Minibinder designs against the tail assembly chaperone

The target is a tail assembly chaperone, or possibly one domain of it, with this sequence: MSNKPWLKKKDERVINVMGAEITLKKISFGDSRNAIQQAFQVDPFTKKSTVDATLLGVLRALYQIKDWNLTDEEGNKLPITLDTFDNLLDEDFVSQIIKEVQEISDEVKAEEKK

The starting binder has this sequence: SPDSESSVEIFIDAIMKTADSTVADIRRMAAASGSDDEEATERKVEALMESFTRQIEEMLAKREAEESSN

Structure prediction before any mutation:
Amino acid sequence: MSNKPWLKKKDERVINVMGAEITLKKISFGDSRNAIQQAFQVDPFTKKSTVDATLLGVLRALYQIKDWNLTDEEGNKLPITLDTFDNLLDEDFVSQIIKEVQEISDEVKAEEKK
Amino acid sequence: SPDSESSVEIFIDAIMKTADSTVADIRRMAAASGSDDEEATERKVEALMESFTRQIEEMLAKREAEESSN
Repeated sequence: MSNKPWLKKKDERVINVMGAEITLKKISFGDSRNAIQQAFQVDPFTKKSTVDATLLGVLRALYQIKDWNLTDEEGNKLPITLDTFDNLLDEDFVSQIIKEVQEISDEVKAEEKK
Repeated sequence: SPDSESSVEIFIDAIMKTADSTVADIRRMAAASGSDDEEATERKVEALMESFTRQIEEMLAKREAEESSN
């Protein structure tokens, strides 16, 4: 195994979500920052920050997905993009992906911490 | 367990886990950058938690209203 703890670990896992196979990767520091930057919005009148919780959850899940076997009705692989989550996937399926991706991430962190 | 209750519980769980992970990341990013602006960091955390709570409450209220009208 790698002895370089400063590098992002290449810990890939395959999960099954409602029949779909999804290959996960660990979220990078930069991807996590980008998800935060995209989901935080500033109200132009009040100058208060708000966060789109669904968008943040989708972005974090998206950045942890390396590959999947999802296809459209014609058999073409669906691109792993925000547009797919927003416009093509069922809402309950999206919520399940967000939950299960985060559950795997928490399990990996717990195993690493001892 | 009913499907609609399970769907709401899955959404809430997903959003809460997202919030927890994001708070940890916000604090880790502030520490890594060497930022001394702890107030700015905590404002982001507060905004996130406030927004997540409100959005969960709105979803629960919307679901309850839809079930009552049917």

Every structure and outcome described here is a prediction, and none comes from a binding experiment.

The first design changes T18->I in the binder's first helix, and predicted affinity rises. Threonine lies against the target's L56 and G57, while isoleucine keeps L56 and trades G57 for Q102. Elsewhere, binder F11 gains contact with target T54, and binder K17 loses contact with target Q102. A fully nonpolar side chain probably suits the neighboring leucine better than one carrying a hydroxyl. This design becomes the baseline.

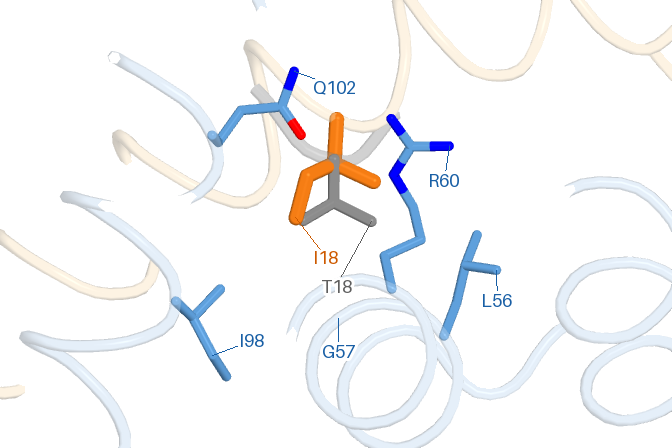
T18->I is shown with the old side chain in gray, the new one in orange and target residues L56, G57, R60, I98 and Q102 in blue. In every panel, a dashed line is a polar contact in that particular model; the description keeps to bonds found in a majority of the models.

With A32->W, farther along the same helix, predicted affinity is about the same. Alanine only grazes the target's F29, and tryptophan rests against it. The added aromatic contact brings no clear benefit, so the baseline keeps alanine.

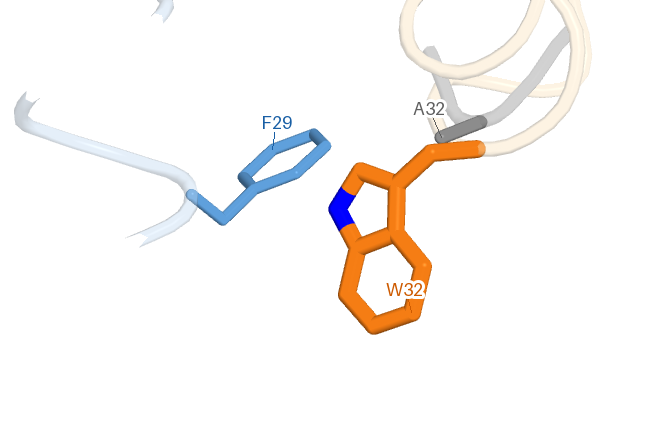
A32->W is shown beside target F29.

S51->T, in the binder's second helix, makes predicted affinity fall sharply. The serine sits against V51 in a target strand and hydrogen bonds to its backbone. With threonine, the complex cannot be modelled reliably, so its contacts are unknown. Threonine retains a hydroxyl, which suggests that the trouble is its extra methyl group so close to the strand. Serine stays.

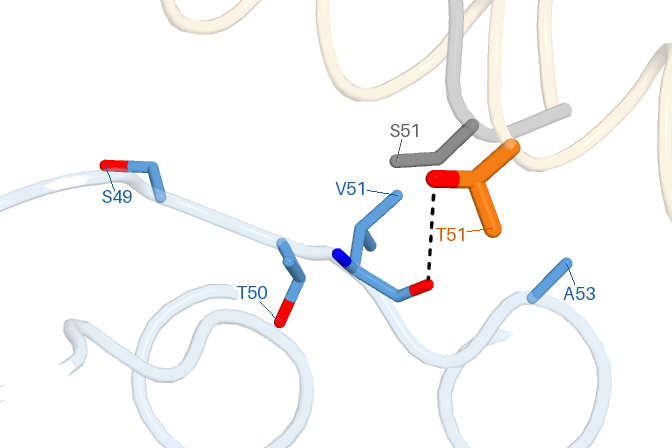
S51->T is shown with target S49, T50, V51 and A53.

Predicted affinity is also much lower with I18->F. The baseline's isoleucine fits against the target's L56 and Q102, whereas phenylalanine yields no trustworthy binding arrangement. A rigid ring may be too large for a space that accommodates threonine and isoleucine, and the change is dropped.

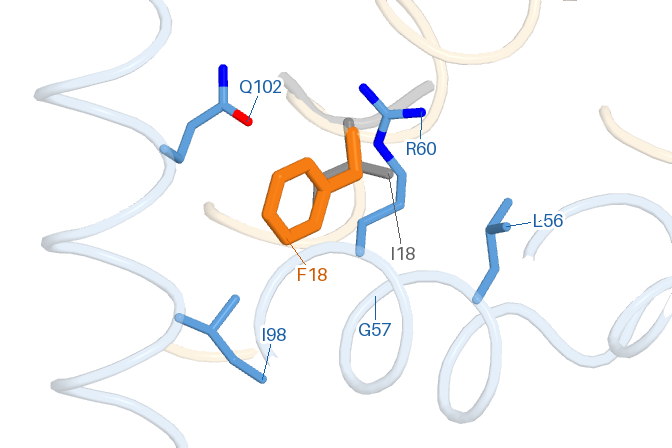
I18->F is shown among target L56, G57, R60, I98 and Q102.

The next design carries K44->V in the second helix, and its predicted affinity is lower. Both lysine and valine touch the target's F40, so the contacts alone do not explain the loss. Lysine can lay its long carbon chain along an aromatic ring while keeping its charge in water, which valine cannot do. The baseline is unchanged.

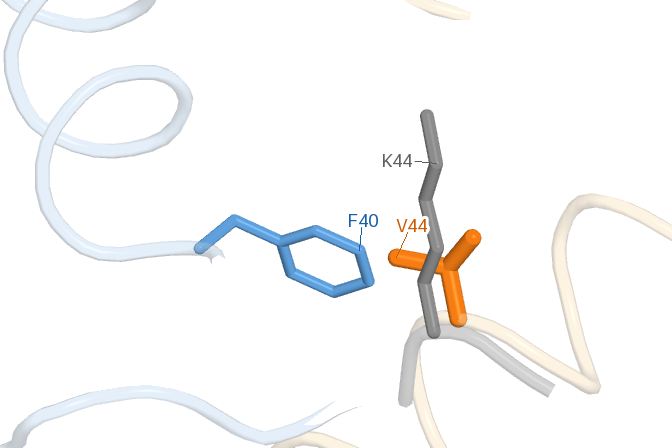
K44->V is shown next to target F40.

For K44->L, predicted affinity again falls. Leucine is longer than valine and more comfortable in a helix, and it too maintains the contact with target F40. Greater hydrophobicity is apparently not enough here, and lysine is retained, perhaps favored for its reach or charge.

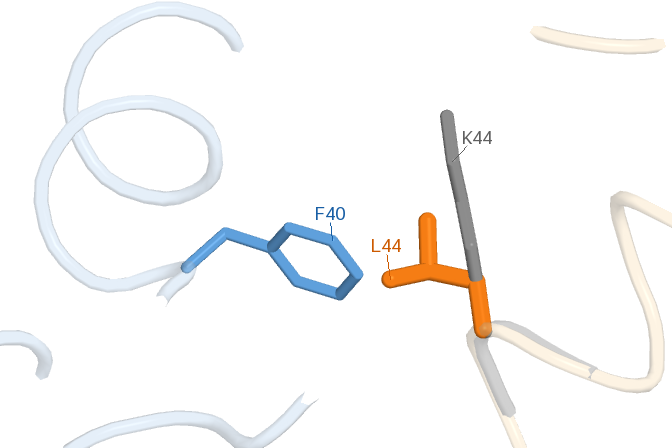
K44->L is shown next to target F40.

Changing L48->N, one turn along the second helix, leaves predicted affinity far lower. In the baseline, this leucine leans on the target's V51. The asparagine design has no dependable modelled position on the target. A shorter, polar amide is plausibly a poor substitute for leucine's close nonpolar fit, and it is not kept.

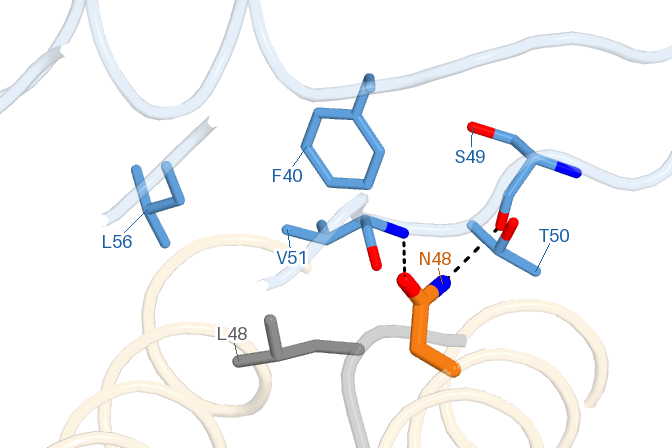
L48->N is shown with target F40, S49, T50, V51 and L56.

Back in the first helix, S21->N lowers predicted affinity. Serine hydrogen bonds to the target's Q102, while asparagine only brushes R60, Q102, D106 and K109. Although these neighbors are all polar, the larger side chain seems unable to place its amide as usefully as serine places its hydroxyl. Serine remains in the baseline.

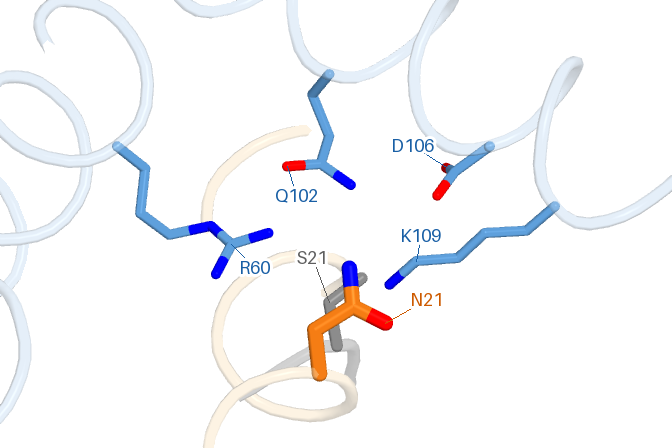
S21->N is shown among target R60, Q102, D106 and K109.

With S51->I, predicted affinity falls steeply. Isoleucine has no hydroxyl to reproduce serine's hydrogen bond to the backbone of target V51, and the resulting complex is too uncertain to interpret. Threonine and isoleucine both branch next to the backbone, so crowding could account for both results. This change is also set aside.

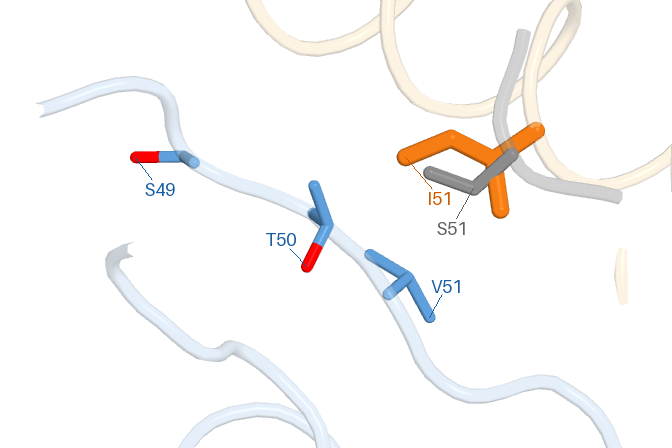
S51->I is shown beside target S49, T50 and V51.

K44->P gives a lower predicted affinity than the baseline. Lysine's contact with target F40 dwindles to a faint touch, and proline may also disturb the helix because it lacks a backbone amide hydrogen. Lysine stays, and since valine, leucine and proline are all shorter and uncharged, these designs cannot separate the value of length from that of charge.

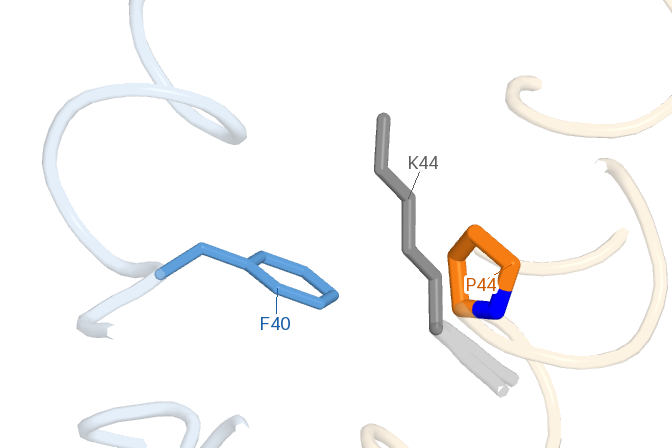
K44->P is shown near target F40.

Predicted affinity is essentially unchanged by F52->Y in the second helix. Phenylalanine meets the target's V51, A53 and L56, and tyrosine keeps the latter two. Meanwhile, binder L48 gains contact with target F40, and binder I15 loses contact with target A53. These shifts may offset one another, and the baseline retains phenylalanine.

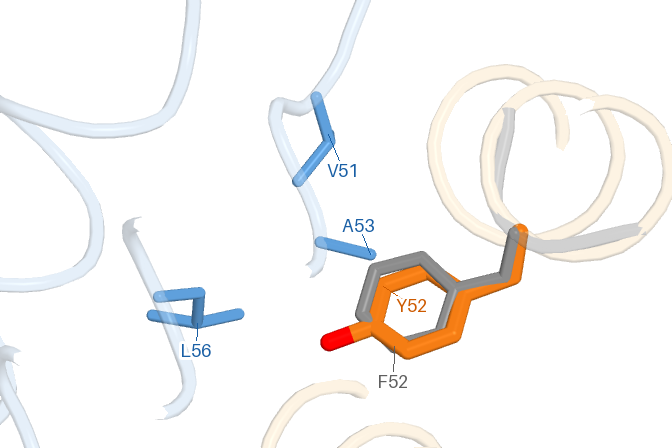
F52->Y is shown with target V51, A53 and L56.

The design with A47->V, also in the second helix, has higher predicted affinity. Alanine is only just within reach of the target's F40, S49 and V51, whereas valine settles against F40, S49 and T50. Its additional methyl groups likely fill spare room along the target's strands. The new baseline carries both T18->I and A47->V.

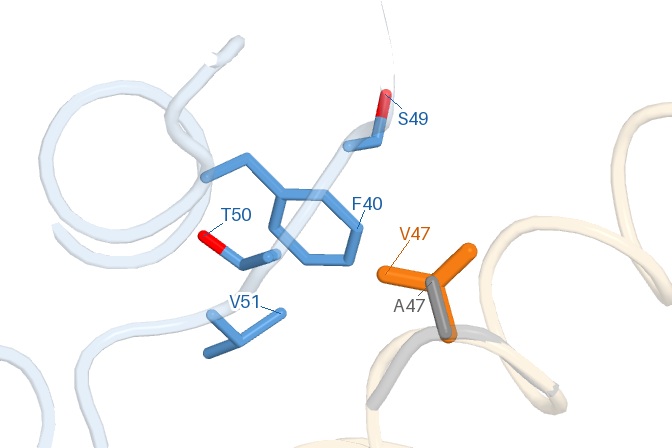
A47->V is shown against target F40, S49, T50 and V51.

At the adjacent position, L48->F makes predicted affinity fall a long way. Phenylalanine preserves leucine's contact with target V51 and adds L56, and binder Q55 comes to rest against target A53. However, binder V47 loses contact with target T50, and binder F52 with target V51. The ring may be displacing its neighbors. Leucine is kept, and the results with asparagine and phenylalanine together suggest that both its shape and its nonpolar character matter.

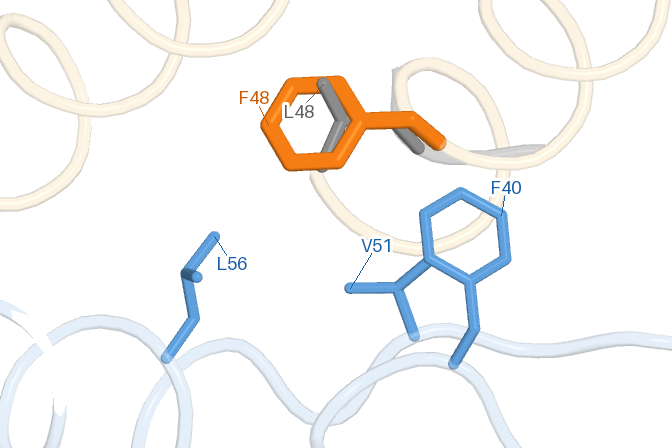
L48->F is shown with target F40, V51 and L56.

When the second helix receives Q55->E, predicted affinity is much lower. Glutamine hydrogen bonds to the backbone of target V51 and A53. Glutamate bonds to target T54 instead and puts a negative charge near D52 in the target's loop. Binder F52 also loses contact with target V51, binder S21 swaps a hydrogen bond with target D106 for one with R60, and binder K17 regains contact with target Q102. The lost backbone bonds and the charge repulsion are the likely causes, so glutamine stays.

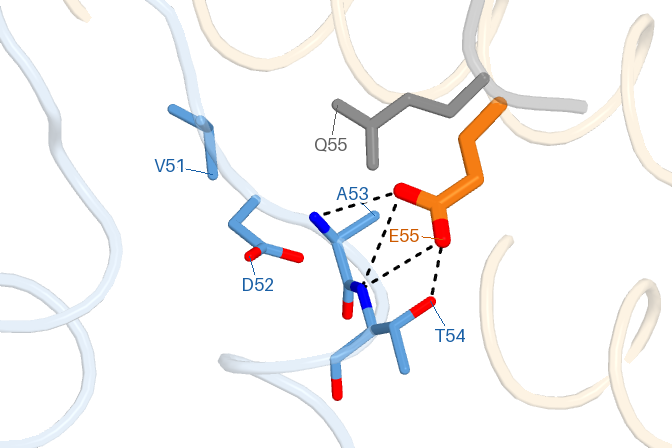
Q55->E is shown beside target V51, D52, A53 and T54.

I26->Y, in the first helix, brings a large fall in predicted affinity. Isoleucine rests against the target's F40, but no convincing complex emerges with tyrosine. Its bulky ring and polar tip may not fit where the compact aliphatic group does. The baseline keeps isoleucine.

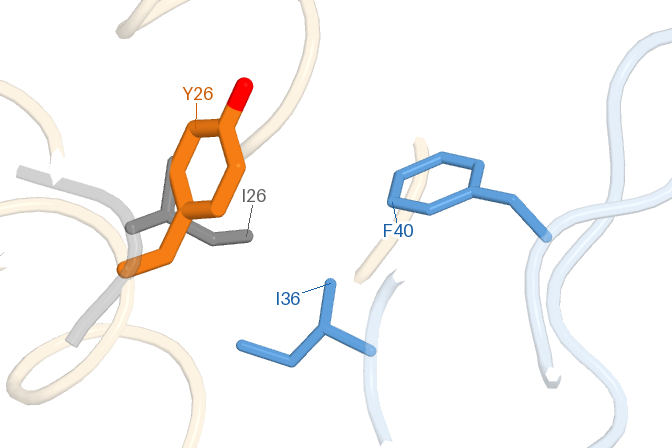
I26->Y is shown near target I36 and F40.

With I15->L, earlier in that helix, predicted affinity rises. Both side chains contact the target's A53, so the gain has no obvious source in the contacts. Leucine generally favors a helix more than isoleucine does, and its different branching may fit slightly more snugly. The change joins the baseline.

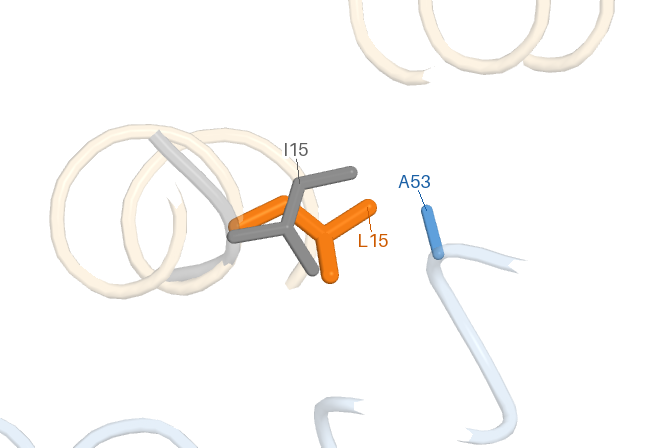
I15->L is shown beside target A53.

The best design combines I15->L, T18->I and A47->V. Its interface is modelled with confidence, and its predicted affinity is far higher than that of the starting binder. Its sequence is: SPDSESSVEIFIDALMKIADSTVADIRRMAAASGSDDEEATERKVEVLMESFTRQIEEMLAKREAEESSN

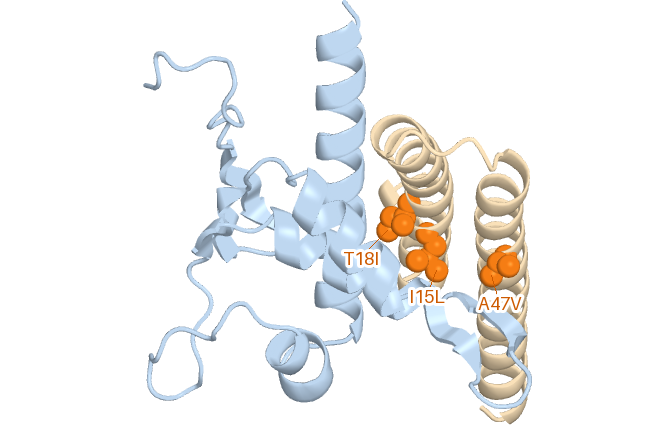
The final complex is shown with the target in pale blue, the binder in pale orange and the side chains that differ from the start as orange spheres.

For this target, the predictions favor medium-sized aliphatic side chains at the binder's nonpolar contacts: L15 against target A53, I18 against L56 and Q102, I26 against F40, V47 against F40, S49 and T50, and L48 against V51. Binder position 52 accepts phenylalanine or tyrosine over target A53 and L56. Binder I10, F11, A14, T22 and M29 add further packing, and D25 forms a salt bridge with target R60, though none of these was varied.

The predictions also favor keeping the binder's polar residues where they fit closely. S51 and Q55 hydrogen bond to the target backbone around V51 and A53, S21 bonds to target Q102 and D106, and K44 lies against target F40. They argue against aromatic rings at binder positions 18, 26 and 48, asparagine at 21 or 48, shorter nonpolar residues at 44, branched side chains at 51, and a negative charge at 55 beside the target's D52.